# Recognition of a plant thioredoxin by an antibody Fv

Target, a thioredoxin from Pentapetalae: MQAVPIVTDATWESLVLKADGPVLVEFWAPWCGPCRMIHPVIGELAKQYDGKLKCFKLSTDDSPSIATQYGIRSIPTIMIFINGEKKDAVIGAVPKTTLIASIEKFL

Starting Fv: VH: EVQLVESGGGLVQPGGSLRLSCAASGFSLSTYGIHWVRQAPGKGLEWVAYINTRFDFTSYADSVKGRFTISADTSKNTAYLQMNSLRAEDTAVYYCARMTWSDPEEKARDYWGQGTLVTVSS VL: DIQMTQSPSSLSASVGDRVTITCRASQSIDDELAWYQQKPGKAPKLLIYSGYPDSSGVPSRFSGSGSGTDFTLTISSLQPEDFATYYCQQQEDVPFTFGQGTKVEIK

Predicted starting complex, target first:
């Protein structure tokens, strides 16, 4: 089962900015240990909020333009977008409950 | 177009030092990380070090930790590998590379220099 | 550190043969594995990356499979330009270790 689909510099507009409803994006990189710890949590949230929230991950190594645009200086960073606008950001490998609290603000 | 050019290789005695350069063009080291990978004559590839300046992250193979230092000067768009306390087993061609490991919608593209030879011999 | 063991270390084959190279990780790396091709006197070149289907830039005769600890590179019908050395590399955690290589030679 694919847990969380990938978004890139090339697909950002269509998958994130033009999405209907809230979008969660994890900014990560392969060398990031804490990112690997949070990946299963993001997958669980994607399943829990299926139909209500779209979840993606963006590699800062592969898609640096978007990472630069949103000022990513620490990973993992989780951002929530509504109607193409950033509404929240959570920095670090935080507990699942912290991510749920952020998500629930926008449902 | 993306290019990577290594320089600074040469002959050095055991215990000596050498600094390798990796000049990047077609992209910025402030946005992409750089790996160093080496290959001893007739042997396989060995990952050596990585730097990502966006996140102030560096990492080293155990075989070089404490002796090698990776750095970058983003104003010159150049990465460096400072090699101290050199040993015969450090003899290798040293490559710098920008590695892209995943993109399901695009062709993956890695970029490597042509390598620079370091020979550690008395 | 995660150790990568390739098998075989070398093989001899004829044009048209099906060739299989295996790579085993000392611990699970999920699907975070890359395959490189290197010809004499040249830098390595990324051939296959795990977690994604083969791209249109890689001949269809190359395929990668496996997950967890056991991975396979298959060349379905060996061509003259495929005589080279092949390396796997795990991308799960630093240090990003390579296998020792498999040399594919003309029989």
């Amino acid at each position: 089962m694919q847990a969380v689909p990938i978004v890139t510099d090339a697909t950002w507009e269509s998958l994130v900015l033009k999405a209907d409803g809230p979008v969660l994006v994890e900014f990560w990189a392969p060398w990031c240990g804490p990112c690997r710890m949070i990946h299963p949590v993001i997958g669980e949230l994607a399943k829990q909020y299926d139909g209500k929230l779209k979840c993606f991950k963006l590699s800062t190594d592969d898609s640096p333009s978007i990472a630069t645009q949103y000022g990513i200086r620490s990973i993992p960073t989780i951002m929530i977008f509504i109607n193409g606008e950033k509404k929240d950001a959570v920095i670090g490998a935080v507990p699942k409950t912290t991510l749920i609290a952020s998500i629930e603000k926008f449902l | 177009e993306v290019q990577l050019v290594e320089s600074g290789g040469g002959l050095v005695q055991p215990g000596g030092s050498l600094r390798l350069s990796c000049a990047a063009s077609g992209f910025s080291l402030s946005t992409y990380g750089i790996h160093w990978v080496r290959q001893a004559p007739g042997k396989g590839l060995e990952w050596v070090a990585y730097i990502n300046t966006r996140f102030d992250f560096t990492s080293y193979a155990d075989s070089v930790k404490g002796r090698f230092t990776i750095s970058a000067d983003t104003s010159k768009n150049t990465a460096y590998l400072q090699m101290n306390s050199l040993r015969a087993e450090d003899t290798a061609v040293y490559y710098c590379a920008r590695m892209t490991w995943s993109d399901p919608e695009e062709k993956a593209r890695d970029y490597w220099g042509q390598g620079t030879l370091v020979t550690v011999s008395s | 550190d995660i150790q990568m063991t390739q098998s075989p270390s070398s093989l001899s084959a004829s044009v048209g043969d099906r060739v299989t190279i295996t790579c085993r990780a000392s611990q699970s790396i999920d699907d975070e594995l890359a395959w490189y091709q290197q010809k004499p006197g040249k830098a390595p070149k990324l051939l296959i990356y795990s977690g994604y289907p083969d791209s249109s830039g890689v001949p269809s005769r190359f395929s990668g499979s496996g997950s967890g600890t056991d991975f396979t590179l298959t060349i379905s019908s060996l061509q003259p330009e495929d005589f080279a050395t092949y390396y796997c590399q795990q991308q799960e955690d630093v240090p990003f270790t390579f296998g020792q290589g498999t040399k594919v030679e003309i029989k």

The site spans the target's loop residues P30, W31, T60 to D62 and G71 to I75, with R36, P64, A67 and T68 on helices. It extends across the strand residues W28 and K57 to the N-terminal region around I6 and T8. Binder residues carry H: or L: for the heavy or light chain, numbered sequentially along each, while target residues have no prefix.

All structures and binding effects described here are computed, not measured. Each variant is made from, and compared with, the best design so far, called the baseline.

1. H:F57N puts a small amide in place of a CDR-H2 ring that rests against target W31. Computed binding goes down sharply, and the starting Fv remains the baseline. No reliable pose emerges, but asparagine probably offers too little nonpolar surface to cover the tryptophan.

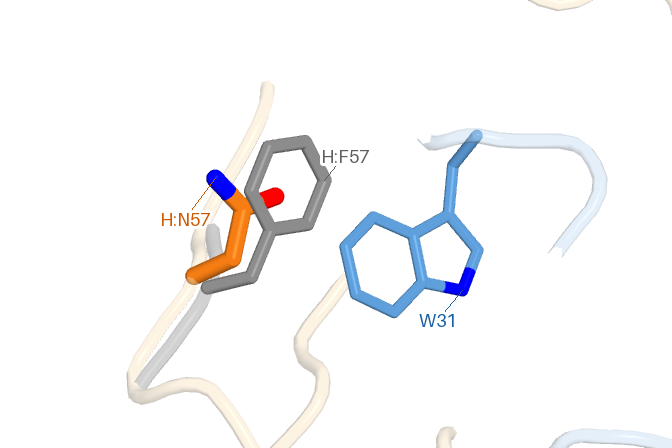
H:F57N is overlaid on the earlier pose near target W31, with the old side chain gray, the new one orange and the target blue. Each close-up shows one of several predicted models, with close polar atoms joined by dashes; the description keeps to bonds found in a majority of the models.

2. H:E106N shortens and neutralizes a CDR-H3 glutamate that only grazes target A10. The modelled interaction is essentially unchanged, and the mutation is not kept. The asparagine finds no lasting partner, and H:R54 loses contact with A67. The glutamate's charge appears to contribute little here.

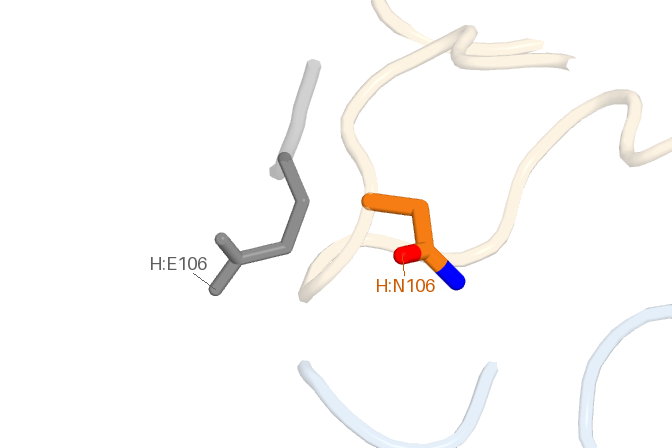
H:E106N is shown with the old binder superimposed on the new pose.

3. H:F57Y adds a hydroxyl to the ring beside W31, while L:E92Y replaces a CDR-L3 glutamate that lies against R36 and hydrogen-bonds to it through the backbone. Computed binding goes up, and both mutations enter the baseline. The tyrosines retain their predecessors' contacts. Either may offer a better packing surface, but the contacts do not explain the gain or show which mutation supplies it.

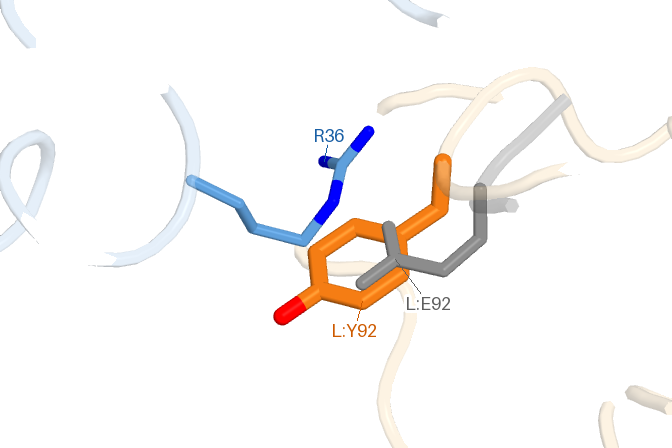
L:E92Y is shown beside target R36.

4. H:N52L replaces a CDR-H2 asparagine that now hydrogen-bonds to D61, and L:Y92G removes the side chain lying against R36. The modelled interaction gets much weaker, so the baseline stands. The variant cannot be placed with confidence. Leucine's side chain cannot donate a hydrogen bond, and glycine gives up packing and may loosen its loop, so either could be responsible.

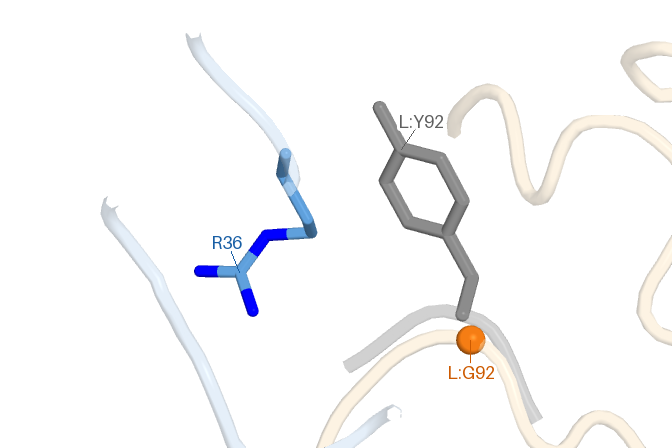
L:Y92G appears with target R36.

5. H:T31S trims a CDR-H1 residue touching P64, and H:Y50S removes a CDR-H2 ring that meets W31 and hydrogen-bonds to D61. Computed binding falls steeply, and the pair is dropped. There is no dependable pose to inspect. Loss of the tyrosine is the likelier cause, since serine is probably too short to serve both partners, although the mutations are not separated.

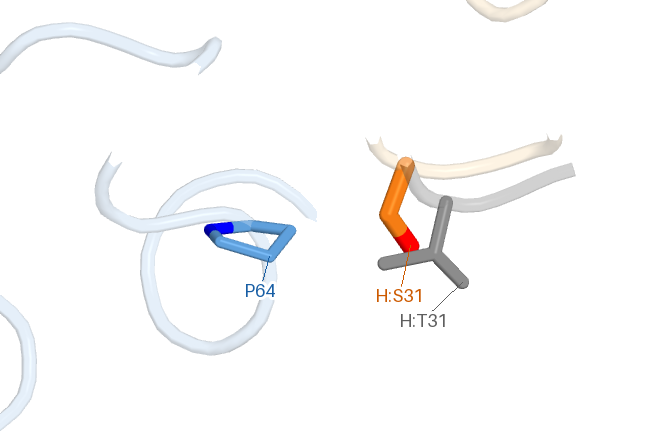
H:T31S is drawn next to target P64.

6. H:F55E puts a carboxylate where a CDR-H2 phenyl ring nestles among W31, T60, I72, R73, S74 and I75. The result is a far weaker modelled interaction, and phenylalanine stays. No convincing bound arrangement is found. Despite the nearby R73, burying a charge among tryptophan and isoleucine side chains is probably costly.

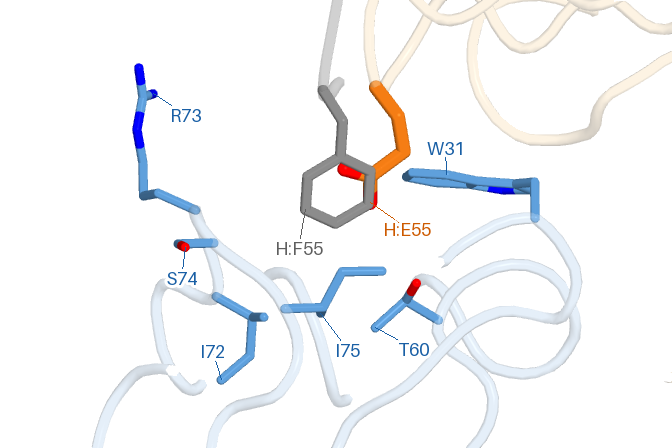
H:F55E is shown among target W31, T60, I72, R73, S74 and I75.

7. H:F55A cuts the ring in that same pocket back to a methyl group, while H:Y57L makes its neighbor against W31 aliphatic. Computed binding goes far down, and neither mutation is retained. The pose is uncertain. Removing both rings plausibly leaves the pocket empty and W31 poorly covered, though the share of each is unknown.

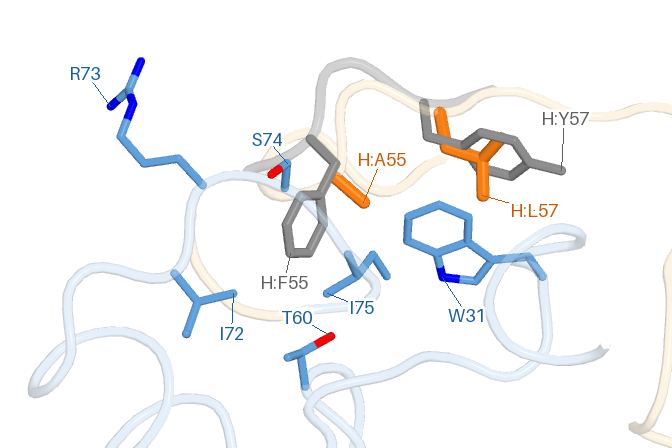
H:F55A and H:Y57L are overlaid on the earlier pose with target W31, T60, I72, R73, S74 and I75.

8. H:Y32D replaces a CDR-H1 ring resting on P64, and H:Y50R replaces the tyrosine that links W31 and D61. The modelled interaction weakens greatly, leaving the baseline as it is. No trustworthy pose results. Arginine could in principle pair with D61, but the new charged residues probably cannot replace the fit of the rings against proline and tryptophan.

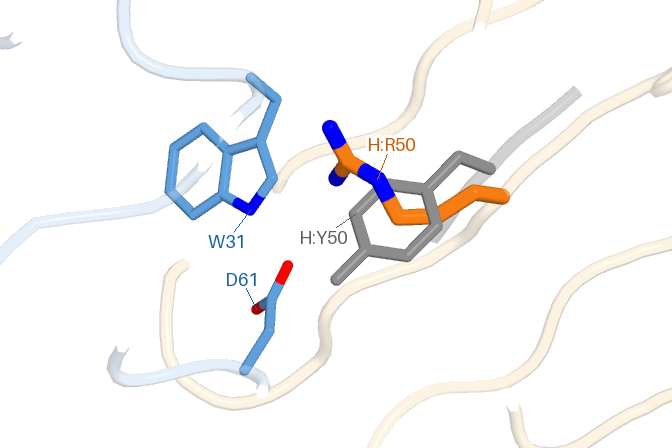
H:Y50R appears with target W31 and D61.

9. L:Y92R changes the residue lying along R36, and L:F96S removes a CDR-L3 ring that touches P30 and W31. Computed binding goes down, and the variant is set aside. L:R92 keeps the backbone hydrogen bond and the packing but brings its positive charge close to R36, while L:S96 makes no consistent contact. Repulsion and lost nonpolar contact may both contribute.

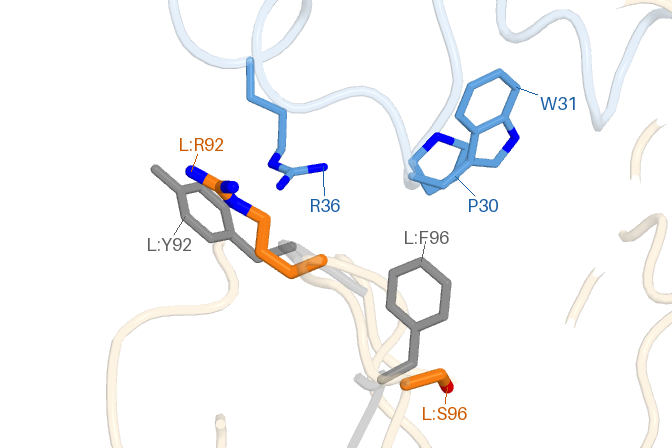
L:Y92R and L:F96S are shown with target P30, W31 and R36.

10. H:N52G removes the amide bonded to D61, and H:Y57S removes a ring from beside W31. The modelled interaction is much weaker, and the baseline holds. The binding geometry is unresolved. The loss fits the earlier suggestion that H:57 needs a large side chain, though the missing hydrogen bond may matter as well.

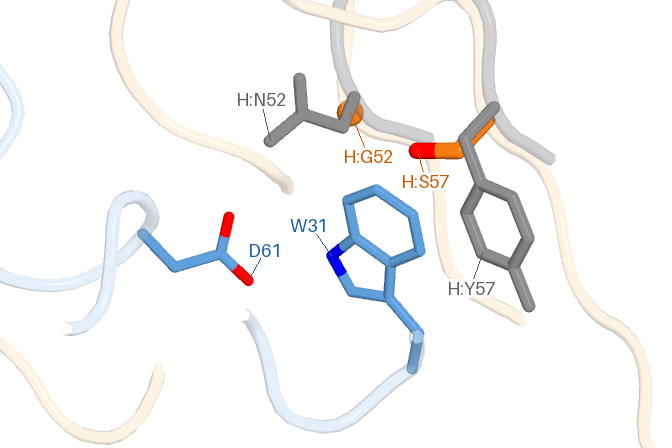
H:N52G and H:Y57S are drawn with target W31 and D61.

11. H:F55Y adds only a hydroxyl to the ring enclosed by W31, T60 and I72 to I75. Computed binding drops sharply, so H:F55 is retained. The tyrosine hydrogen-bonds to T60 and still touches W31, R73 and I75, but no longer I72 or S74. The pocket seems to have little room for a polar tip, and the new bond apparently cannot pay for the disturbed fit.

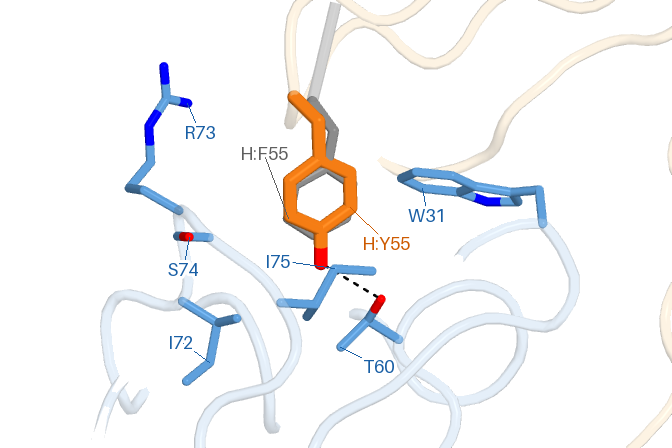
H:F55Y is shown with target W31, T60, I72, R73, S74 and I75.

12. L:F96L substitutes a smaller hydrophobic side chain for the ring against P30 and W31. The modelled interaction gets weaker, and the mutation is not adopted. Leucine reaches P30 but not W31, and H:F55 loses I72, S74 and I75. Meanwhile L:D30 and L:D31 gain salt bridges to K57, and L:D31 touches A3. This suggests that the Fv shifts, trading pocket packing for less valuable ionic contacts.

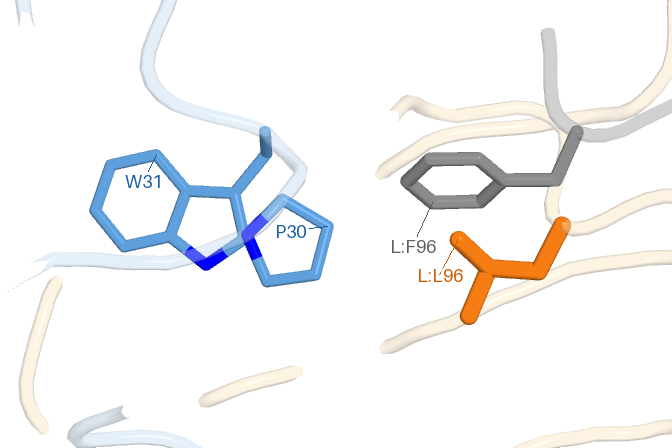
L:F96L appears beside target P30 and W31.

13. H:T31V and H:Y32L make the CDR-H1 residues against P64 aliphatic. Computed binding goes down, and the baseline is unchanged. Both still touch P64, and the leucine also meets D61, but H:N52 loses its hydrogen bond to D61. A nonpolar group beside the aspartate may disturb its polar partners, though neither mutation is tested alone.

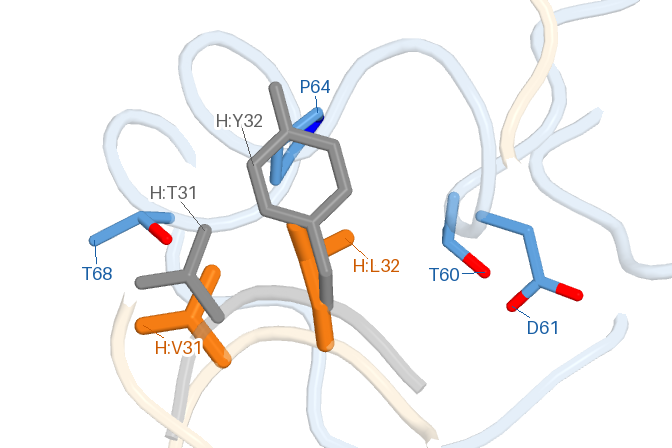
H:T31V and H:Y32L are shown with target T60, D61, P64 and T68.

14. H:N52Y enlarges the residue bonded to D61, and H:T100D makes a CDR-H3 residue touching D62 acidic. A far weaker modelled interaction follows, and both are discarded. With no reliable pose, the cause is conjectural: tyrosine may crowd the space near D61, and aspartate may repel D62.

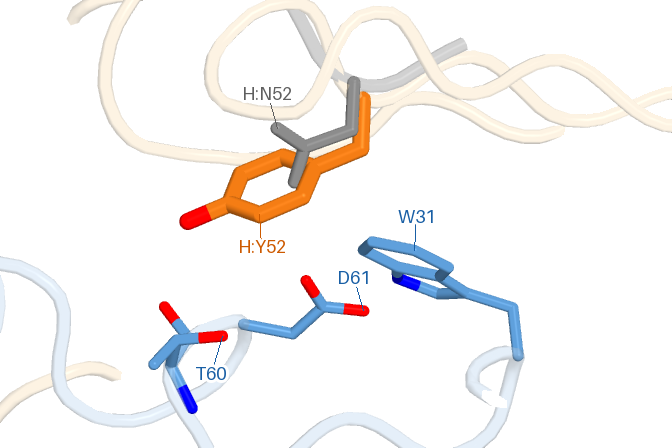
H:N52Y is overlaid on the earlier pose with target W31, T60 and D61.

15. H:E106N, at a glutamate now resting against A10, is combined with L:G51P, at a CDR-L2 glycine with no persistent target contact. The modelled interaction gets stronger, and both mutations join the baseline. H:N106 hydrogen-bonds to T8 and touches A10 and T11, while L:P51 just brushes I6. H:T100 gains a hydrogen bond to D62, and H:S102 and L:Y52 settle against T8. Because H:E106N alone is neutral in the starting Fv, the proline may help by stiffening its loop, either independently or together with the asparagine.

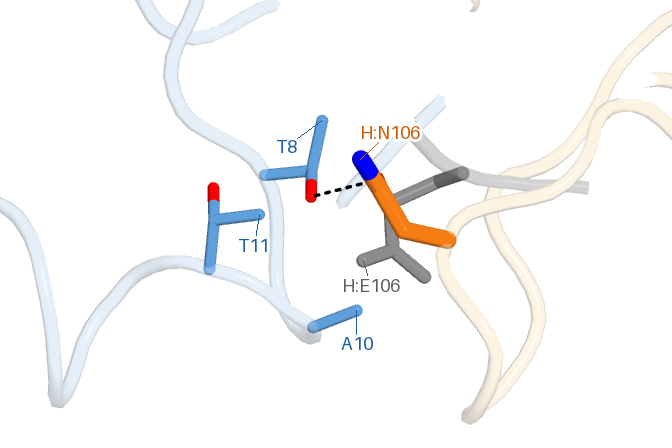
H:E106N is drawn with target T8, A10 and T11.

16. H:R54Y replaces a CDR-H2 arginine that lies against A67 and hydrogen-bonds to T68 and the backbone of P64. Computed binding goes up, and the variant becomes the baseline. The tyrosine turns from the helix to the neighboring loop, resting on I72 and R73, with a hydrogen bond to the I72 backbone and another from its own backbone to R73. H:F55 loses contact with S74. Ring packing and backbone bonds at this loop probably outweigh the helix contacts given up.

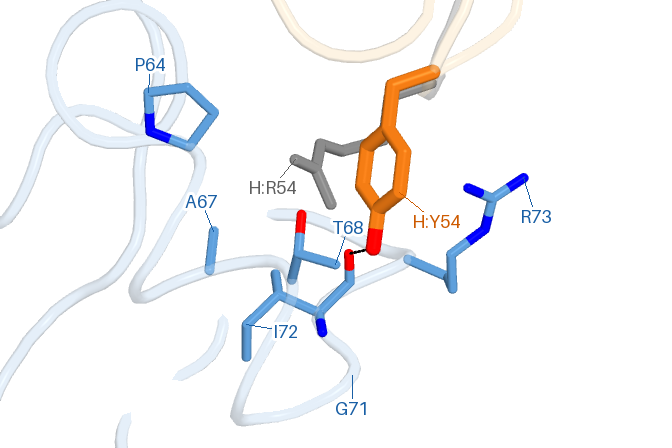
H:R54Y is shown with target P64, A67, T68, G71, I72 and R73.

The best design is variant 16, which carries H:R54Y, H:F57Y, H:E106N, L:G51P and L:E92Y. Its predicted binding is far stronger than that of the starting Fv, and its interface is modelled with moderate confidence.

Final Fv: VH: EVQLVESGGGLVQPGGSLRLSCAASGFSLSTYGIHWVRQAPGKGLEWVAYINTYFDYTSYADSVKGRFTISADTSKNTAYLQMNSLRAEDTAVYYCARMTWSDPENKARDYWGQGTLVTVSS VL: DIQMTQSPSSLSASVGDRVTITCRASQSIDDELAWYQQKPGKAPKLLIYSPYPDSSGVPSRFSGSGSGTDFTLTISSLQPEDFATYYCQQQYDVPFTFGQGTKVEIK

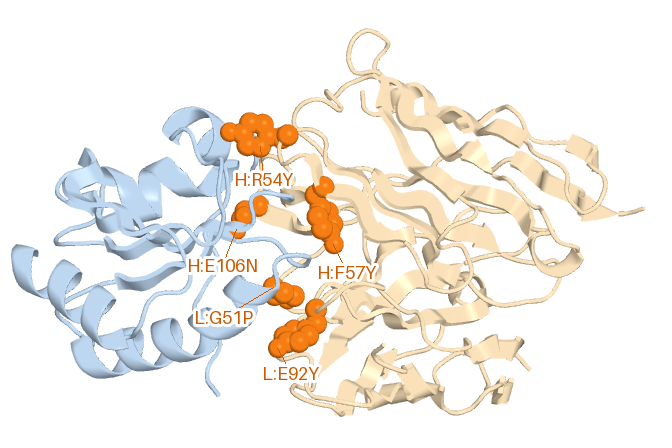
The final complex shows the target in pale blue and the binder in pale orange, with side chains that differ from the start as orange spheres.

The predictions favor an aromatic enclosure around target P30 and W31, formed by H:Y50, H:F55, H:Y57 and L:F96. The clearest preferences come from single mutations: phenylalanine at H:55, where even tyrosine is costly, a ring over a small amide at H:57, and phenylalanine over leucine at L:96. Paired mutations suggest keeping H:Y50 and H:N52 as hydrogen-bond donors to D61, and H:T31 and H:Y32 against P64.

Around this core, the predictions favor tyrosine at H:54 against I72 and R73. With less certain individual credit, they also favor tyrosine at L:92 along R36, and asparagine at H:106 with proline at L:51 near T8 and I6. They argue against shrinking the core rings or putting polar groups into the H:55 pocket, and more tentatively against placing like charges beside R36 or D62.